Student: The target is a MerR HTH family regulatory protein: MGLEGKAGEVAGPDARLVPTGLAALAAGVSAATIRKWASRGKIKRFGTPRRALYDLNELMLLIDDEGASR

The starting antibody Fv is: VH: QITLKESGPTLVKPTQTLTLTCTFSGFSLNTILMVVSWIRQPPGKALEWLASIWYFGLKLNNPSLKSRLTVTKDTSKNQVVLTMTNMDPVDTATYYCAREAFDIESDEDSLIWGQGTLVTVSS VL: DIQMTQSPSSLSTSVGDRVTITCRASQDIDDNLAWYQQKPGKAPKLLIYAADSRASGVASRFSGSGSGTDFTFTISSLQPEDVATYFCQQEDYAPDTFGQGTKLEIK

Computed backbone of the complex, before any changes:
Amino acid sequence: MGLEGKAGEVAGPDARLVPTGLAALAAGVSAATIRKWASRGKIKRFGTPRRALYDLNELMLLIDDEGASR
Amino acid sequence: QITLKESGPTLVKPTQTLTLTCTFSGFSLNTILMVVSWIRQPPGKALEWLASIWYFGLKLNNPSLKSRLTVTKDTSKNQVVLTMTNMDPVDTATYYCAREAFDIESDEDSLIWGQGTLVTVSS
Amino acid sequence: DIQMTQSPSSLSTSVGDRVTITCRASQDIDDNLAWYQQKPGKAPKLLIYAADSRASGVASRFSGSGSGTDFTFTISSLQPEDVATYFCQQEDYAPDTFGQGTKLEIK
Repeated sequence: MGLEGKAGEVAGPDARLVPTGLAALAAGVSAATIRKWASRGKIKRFGTPRRALYDLNELMLLIDDEGASR
Repeated sequence: QITLKESGPTLVKPTQTLTLTCTFSGFSLNTILMVVSWIRQPPGKALEWLASIWYFGLKLNNPSLKSRLTVTKDTSKNQVVLTMTNMDPVDTATYYCAREAFDIESDEDSLIWGQGTLVTVSS
Repeated sequence: DIQMTQSPSSLSTSVGDRVTITCRASQDIDDNLAWYQQKPGKAPKLLIYAADSRASGVASRFSGSGSGTDFTFTISSLQPEDVATYFCQQEDYAPDTFGQGTKLEIK
């Protein structure tokens, strides 16, 4: 039995993985919003169950797209 | 065993530039998925974050210290270097480097601090 | 800047007693709060992250709770080796800020 969100996913060599707090800062949103986006599959969660990591590259693309849609 | 050691001058005169080096043993700075930070603690006072450098080159400085701080990484020497300009007696503190690794296999050693080095700024 | 206010600034109590230390953030930081232990002449040791999660290898007598602006750190039964200064730290970034510390002593 694996943990949901555990780091079974392999980040690409160009990934810029950061913890939730820095991801939130870079995106201009709350950490709760980052977690919500991950749970809804809008961004991939990397890292371990105790330490989530997010790819800044993926996050910036999401923000540009979400900004255009809003 | 992974260790970090801060080195540099222990006495600096006001207005001089401080250069501190954090040297890593037991792993290579070529290892991805980490951040190295500099933190200081004036005697009897709270810790204060100074600057960080991420494995992919992102650098963040404490905005309260403006452009006084420069952090760089030298992977060939396995070192991270902090430069702090225009030192003042209020900058007297113990300076630490710390590393947080995000590797799943290293979860147990994810956050490691150096021993710290006291820097005194006085005339 | 997010200001972290710790209480009390010092505490003297007996082995076996329950110890409670609080930390208040000047604005909502969700659960982005860590607790550290620091002994004289040593670097801080992380005990609790994300407000309530124990770091690897940390004894179960240490716990944390809270969210938003009010956070609590508890030692369920004080041991002699727990004499130290304890700090909270907010991790909601830019800049990371620390509480002023609580010095814990055994009487």

Tutor: Every structure and binding outcome here is a computational prediction, not an assay result.

Student: Does H:Y55F + H:F56W + L:Y49W + L:S56G make a better or a worse binder? H: and L: mark the heavy and light chains, each numbered sequentially; unprefixed residues are the target's.

Tutor: A worse one, by prediction. Originally, H:Tyr55 hydrogen-bonds to the backbone of Ala15 and Leu17, H:Phe56 rests against Arg16, Val18 and Leu56, and framework L:Tyr49 hydrogen-bonds to Arg50. L:Ser56 makes no lasting contact. Losing the tyrosine hydroxyls may hurt, but the variant cannot be placed reliably, and no mutation is isolated.

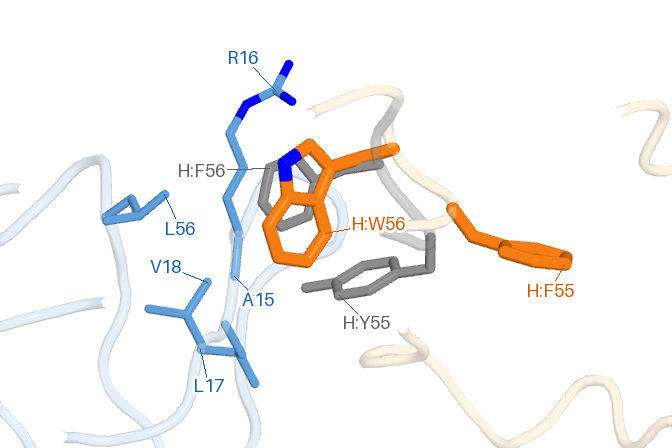
H:F56W and H:Y55F overlaid on the earlier pose, with old side chains gray, new ones orange, and target Ala15, Arg16, Leu17, Val18 and Leu56 blue. Here and below, any dashes link polar atoms that lie close in one sampled model; the discussion ignores those that don't recur across predictions.

Student: Is my colleague's guess true, that H:L58G + L:S56R binds more poorly than the incumbent, our best design so far?

Tutor: Yes, predicted binding is weaker. H:Leu58 in CDR-H2 only grazes Leu22, and L:Ser56 in CDR-L2 has no regular partner. Glycine might loosen its loop, but without a dependable pose the cause stays open.

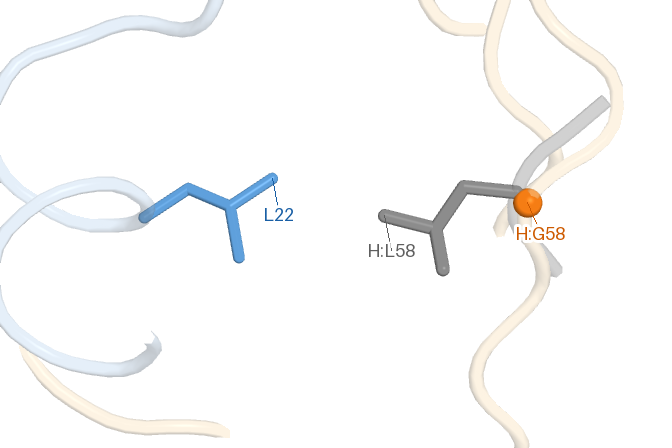
H:L58G overlaid on the earlier pose, with Leu22.

Student: Good or bad for binding: H:Y55F + H:L58Y + H:D107S + L:A94Q?

Tutor: Bad, in the model, and no clear pose emerges. H:Leu58, H:Asp107 and L:Ala94 originally just brush Leu22, Arg50 and Leu25, respectively. Phenylalanine lacks the hydrogen-bonding hydroxyl of H:Tyr55, making that mutation a suspect, though any could contribute.

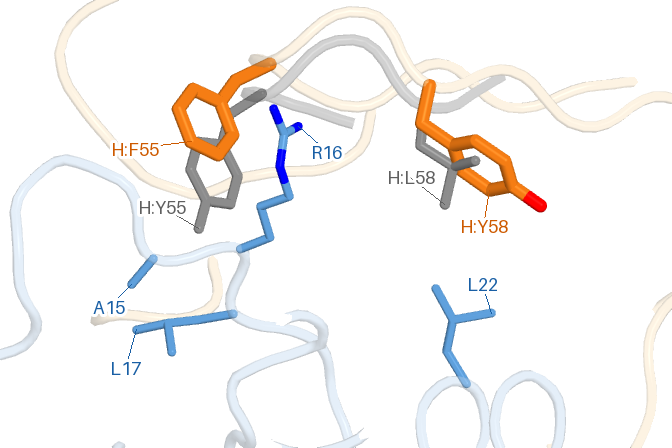
H:Y55F and H:L58Y overlaid on the earlier pose, with Ala15, Leu17 and Leu22.

Student: Does H:Y55H + L:A55L make the binder stickier?

Tutor: No, it is predicted to be less sticky, so the starting design stays. L:Ala55 in CDR-L2 has no consistent contact to lose. Histidine is shorter than tyrosine and may not reach the target backbone, but the variant's placement is too uncertain to tell.

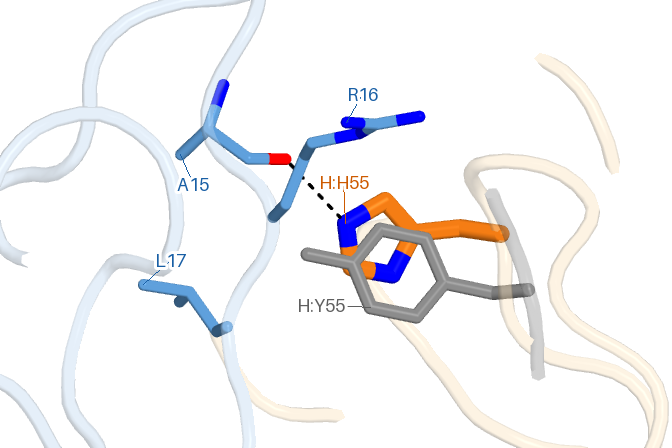
H:Y55H with Ala15, Arg16 and Leu17.

Student: Would L:N32Q + L:E91R strengthen the grip?

Tutor: Yes, the predicted grip is far stronger, and this becomes the incumbent. Neither old residue engages the target steadily. Now L:Gln32 in CDR-L1 lies against Arg51 and Ala52 and hydrogen-bonds to the Ala52 backbone. L:Arg91 in CDR-L3 bonds to the Arg50 backbone, makes a backbone hydrogen bond to Arg51, and packs against Arg51 despite their like charges.

The pose shifts, adding hydrogen bonds from H:Ser110 to Arg50 and L:Asp92 to Thr20, while some heavy-chain packing on Leu17, Pro19 and Thr48 disappears. Longer side chains may bring the target loop within reach, but the credit here belongs to the pair.

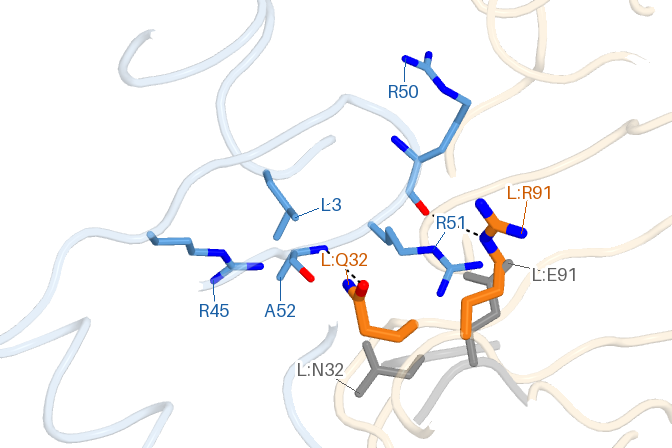
L:E91R and L:N32Q with Arg50, Arg51 and Ala52, the old binder overlaid on the new pose.

Student: Is the binder better or worse with H:S110F?

Tutor: Better, as computed, so the mutation is kept. This CDR-H3 position trades its hydrogen bond to Arg50 for packing against it, plausibly because an aromatic ring suits arginine's flat, charged end. Elsewhere, H:Tyr55 gains packing on Ala15, H:Phe102 meets Leu17, and the H:Ser106 backbone bonds to Arg50, while L:Arg91 loses its bond to the Arg50 backbone.

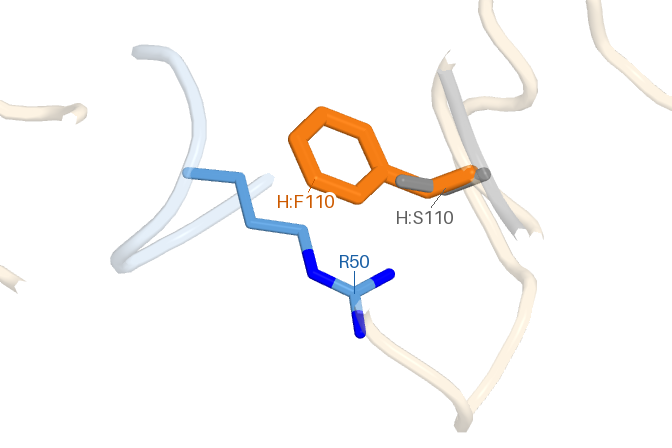
H:S110F with Arg50.

Student: My colleague expects L:R91E to bind more poorly than the incumbent. Does it?

Tutor: Yes, far more poorly in the prediction. The restored glutamate still packs against Arg51 and removes the like-charge pairing. However, the pose shifts, and Arg50 loses both its H:Ser106 hydrogen bond and a salt bridge with H:Asp107. L:Arg91 may therefore support the wider arrangement.

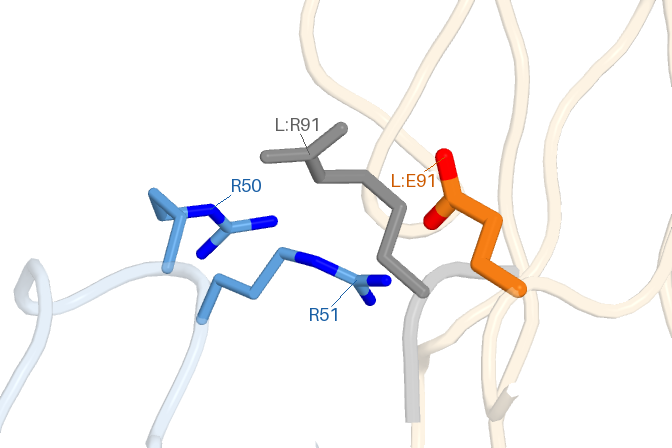
L:R91E with Arg50 and Arg51.

Student: Is L:R91Y + L:Y93W good or bad for binding?

Tutor: Very bad, by prediction. In the incumbent, these CDR-L3 residues sit against Arg51 and Gly21, respectively; the variant has no trustworthy pose. Losing arginine fits the previous result, though the bulkier tryptophan could also interfere.

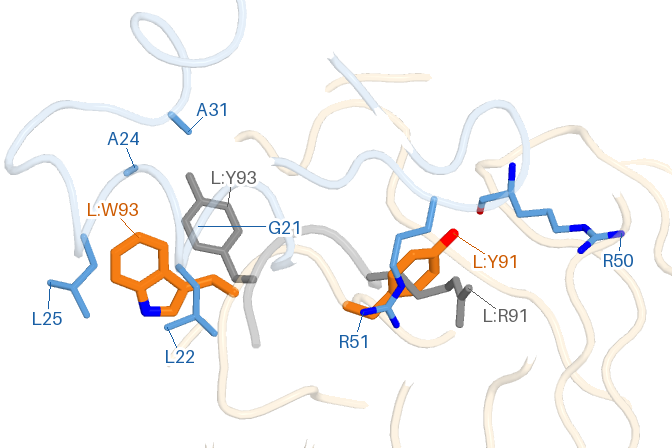
L:R91Y and L:Y93W overlaid on the earlier pose, with Gly21, Leu25, Arg50 and Arg51.

Student: Is the binder stickier with H:F56M + H:L60Y + H:F102E + L:R91Y?

Tutor: No, it is modelled as far less sticky, and it docks differently. H:Met56 meets Leu53 instead of Arg16, Val18 and Leu56. H:Tyr60 rests on Pro19, whereas leucine grazed Leu22. H:Glu102 leaves Leu17 and Leu53 for Gly5 and Lys6, and L:Tyr91 meets Arg50 instead of Arg51. A charge probably suits those leucines poorly, but losing L:Arg91 could also explain the drop.

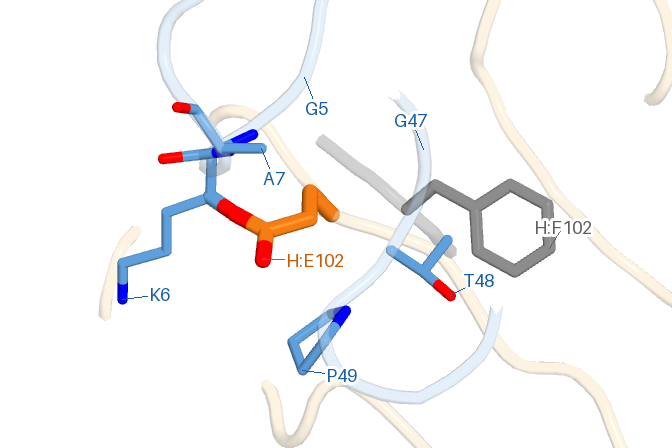
H:F102E with Gly5 and Lys6, the old binder overlaid on the new pose.

Student: Would H:D107N tighten the grip?

Tutor: No, it weakens the predicted grip. Neutral asparagine cannot keep this CDR-H3 aspartate's salt bridge with Arg50. It instead touches Phe46 and bonds backbone to backbone with Gly47. The pose shifts, and although H:Met34 gains packing, H:Trp54 and H:Tyr55 lose their hydrogen bonds to the Leu17 backbone. The charge seems to help anchor the incumbent's pose.

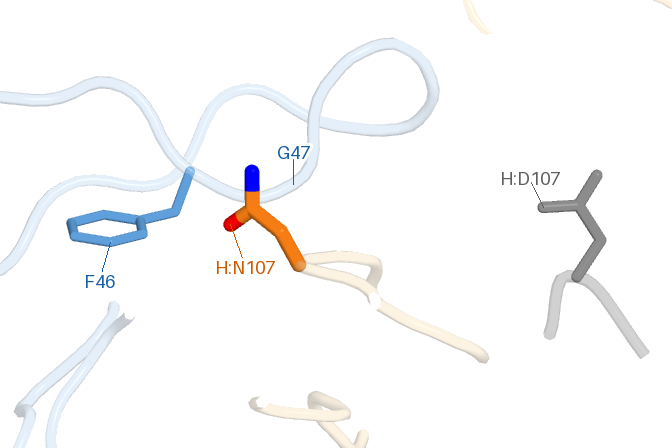
H:D107N with Phe46 and Gly47, the old binder overlaid on the new pose.

Student: Does H:W54Y give a better or a worse binder?

Tutor: A far worse one, as modelled. H:Trp54 in CDR-H2 bonds to the Leu17 backbone and leans on Leu22. Tyrosine's smaller ring and differently placed donor may not manage both in this setting, but there is no reliable pose to confirm that.

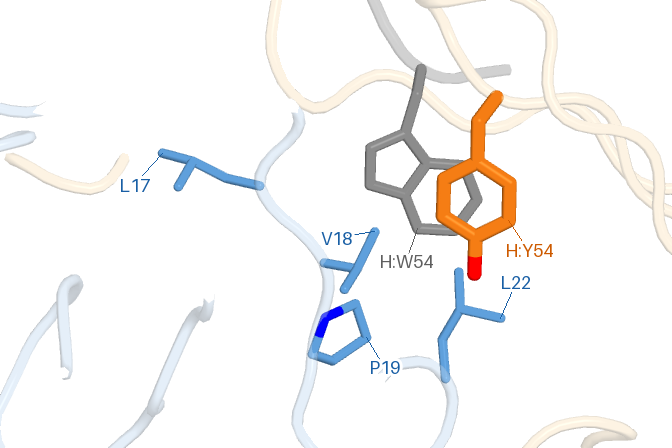
H:W54Y with Leu17, Val18, Pro19 and Leu22.

Student: Does H:W54Y + H:D103Y + L:D30Y + L:D92E bind more poorly than the incumbent, as my colleague thinks?

Tutor: No, it is predicted to bind more strongly, and all four mutations carry forward. In a shifted pose, H:Tyr54 lacks the Leu17 bond but covers Val18, Pro19 and Leu22. H:Tyr103 skims Leu3 and Thr48, where aspartate had no steady partner. L:Tyr30 keeps its predecessor's packing on Arg35, adding contact with Ala31 and a hydrogen bond to the Ala32 backbone. L:Glu92 retains a salt bridge with Arg35 but gives up the bonds to Thr20 and Gly21.

So a mutation that is harmful alone can belong to a better combination. The added reach of L:Tyr30 might compensate, but its effect is not isolated.

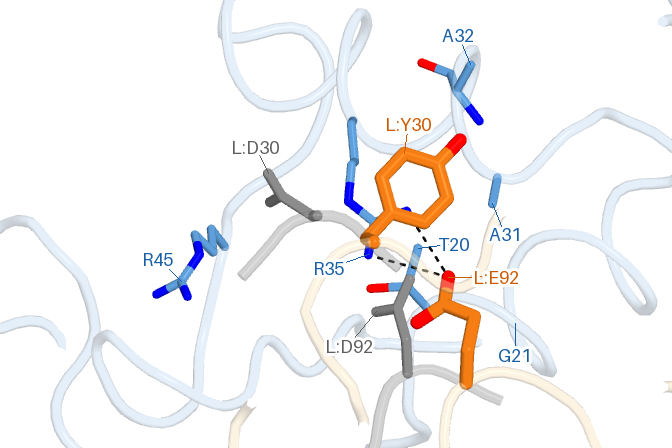
L:D92E and L:D30Y with Thr20, Gly21, Ala31, Ala32 and Arg35.

Student: Good or bad: H:F102L + L:R91E?

Tutor: Very bad for predicted binding. In CDR-H3, H:Phe102 presses against Leu53, whereas leucine only brushes it, Leu17 and Arg51. L:Glu91 loses arginine's hold on Arg51. L:Tyr30 also lets go of Ala31 and Ala32, and L:Gln32 loses a hydrogen bond to Arg51. This design alone cannot apportion the blame.

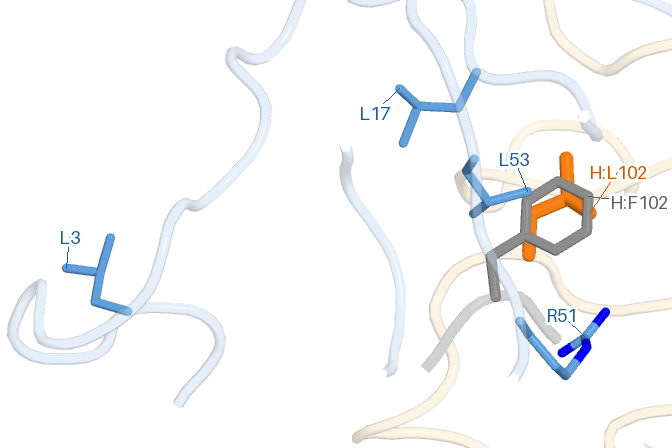
H:F102L with Leu17, Arg51 and Leu53.

Student: Does H:F102L alone make the binder stickier?

Tutor: No, it is computed to be about equally sticky, and the incumbent stays. Leucine packs against Leu53 as phenylalanine does, so a hydrophobic side chain seems sufficient. That points to L:R91E as the cause of the preceding loss.

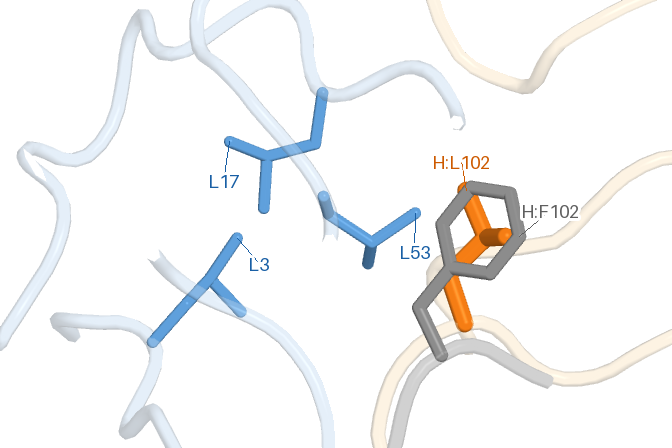
H:F102L with Leu3, Leu17 and Leu53.

Student: Would L:R91E alone strengthen this incumbent's grip?

Tutor: No, the expected grip is far weaker. Glutamate forms a salt bridge with Arg51, but arginine's packing and backbone hydrogen bond vanish. The same L:Tyr30 and L:Gln32 contacts are lost again. An attractive charge pair apparently cannot repay the loss of that network.

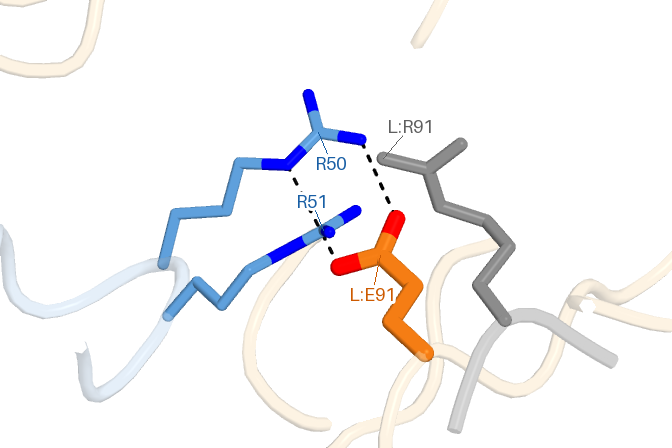
L:R91E with Arg50 and Arg51.

Student: Better or worse with H:Y55L + L:Y30Q + L:Y49W + L:R91W?

Tutor: Far worse, by prediction, with no convincing placement. The mutations replace tyrosines that meet Ala15 and Leu17, the Ala31 to Arg35 helix, and Arg50, along with the arginine against Arg51. Losing L:Arg91 may suffice, but the effects cannot be separated.

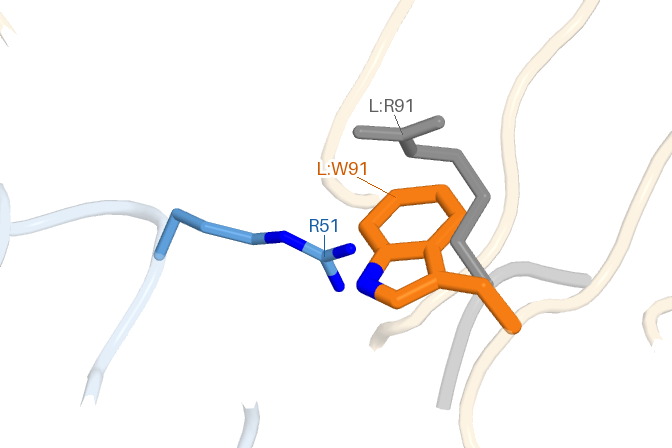
L:R91W overlaid on the earlier pose, with Arg51.

Student: Which design is best overall?

Tutor: The one carrying H:W54Y + H:D103Y + H:S110F + L:D30Y + L:N32Q + L:E91R + L:D92E. It is predicted to bind far better than the start, with a confidently modelled interface.

Its sequence is: VH: QITLKESGPTLVKPTQTLTLTCTFSGFSLNTILMVVSWIRQPPGKALEWLASIYYFGLKLNNPSLKSRLTVTKDTSKNQVVLTMTNMDPVDTATYYCAREAFYIESDEDFLIWGQGTLVTVSS VL: DIQMTQSPSSLSTSVGDRVTITCRASQDIYDQLAWYQQKPGKAPKLLIYAADSRASGVASRFSGSGSGTDFTFTISSLQPEDVATYFCQQREYAPDTFGQGTKLEIK

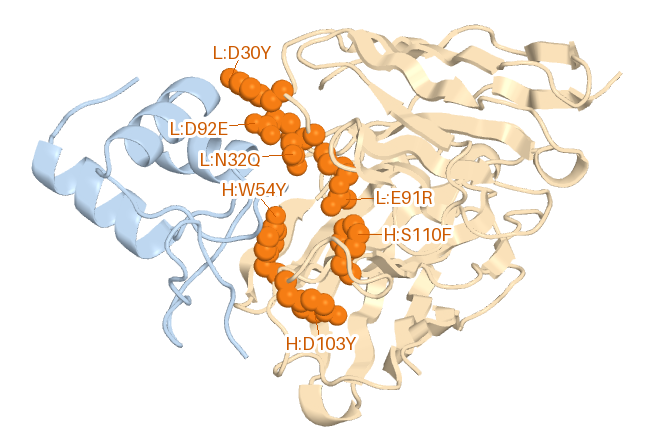
The final complex, with the target pale blue, the binder pale orange, and side chains that differ from the start as orange spheres.

Student: What does this target want from a binder?

Tutor: The predictions most clearly favor arginine at L:91, packed against Arg51. Around it they favor acidic and polar partners: H:Glu100 and L:Gln32 for Arg51, and L:Asp31, L:Asp52 and L:Ser53 for Arg50, which also rests against L:Tyr49. L:Tyr30 and L:Glu92 give Arg35 a ring and an opposite charge. These surrounding preferences rest on modelled contacts rather than isolated mutations.

On the target's more hydrophobic side, they favor aromatics at H:54, H:55 and H:56, covering Leu17, Val18, Pro19, Leu22 and Leu56, with H:Tyr55 bonding to the backbone. Phenylalanine or leucine serves at H:102, against Leu53.

They argue against replacing L:Arg91, even with a complementary charge, and against neutralizing H:Asp107 where it pairs with Arg50. Replacing H:Tyr55 also looks risky, though other mutations always accompany that change. Finally, they disfavor H:W54Y by itself, accepting tyrosine there only alongside its companion mutations.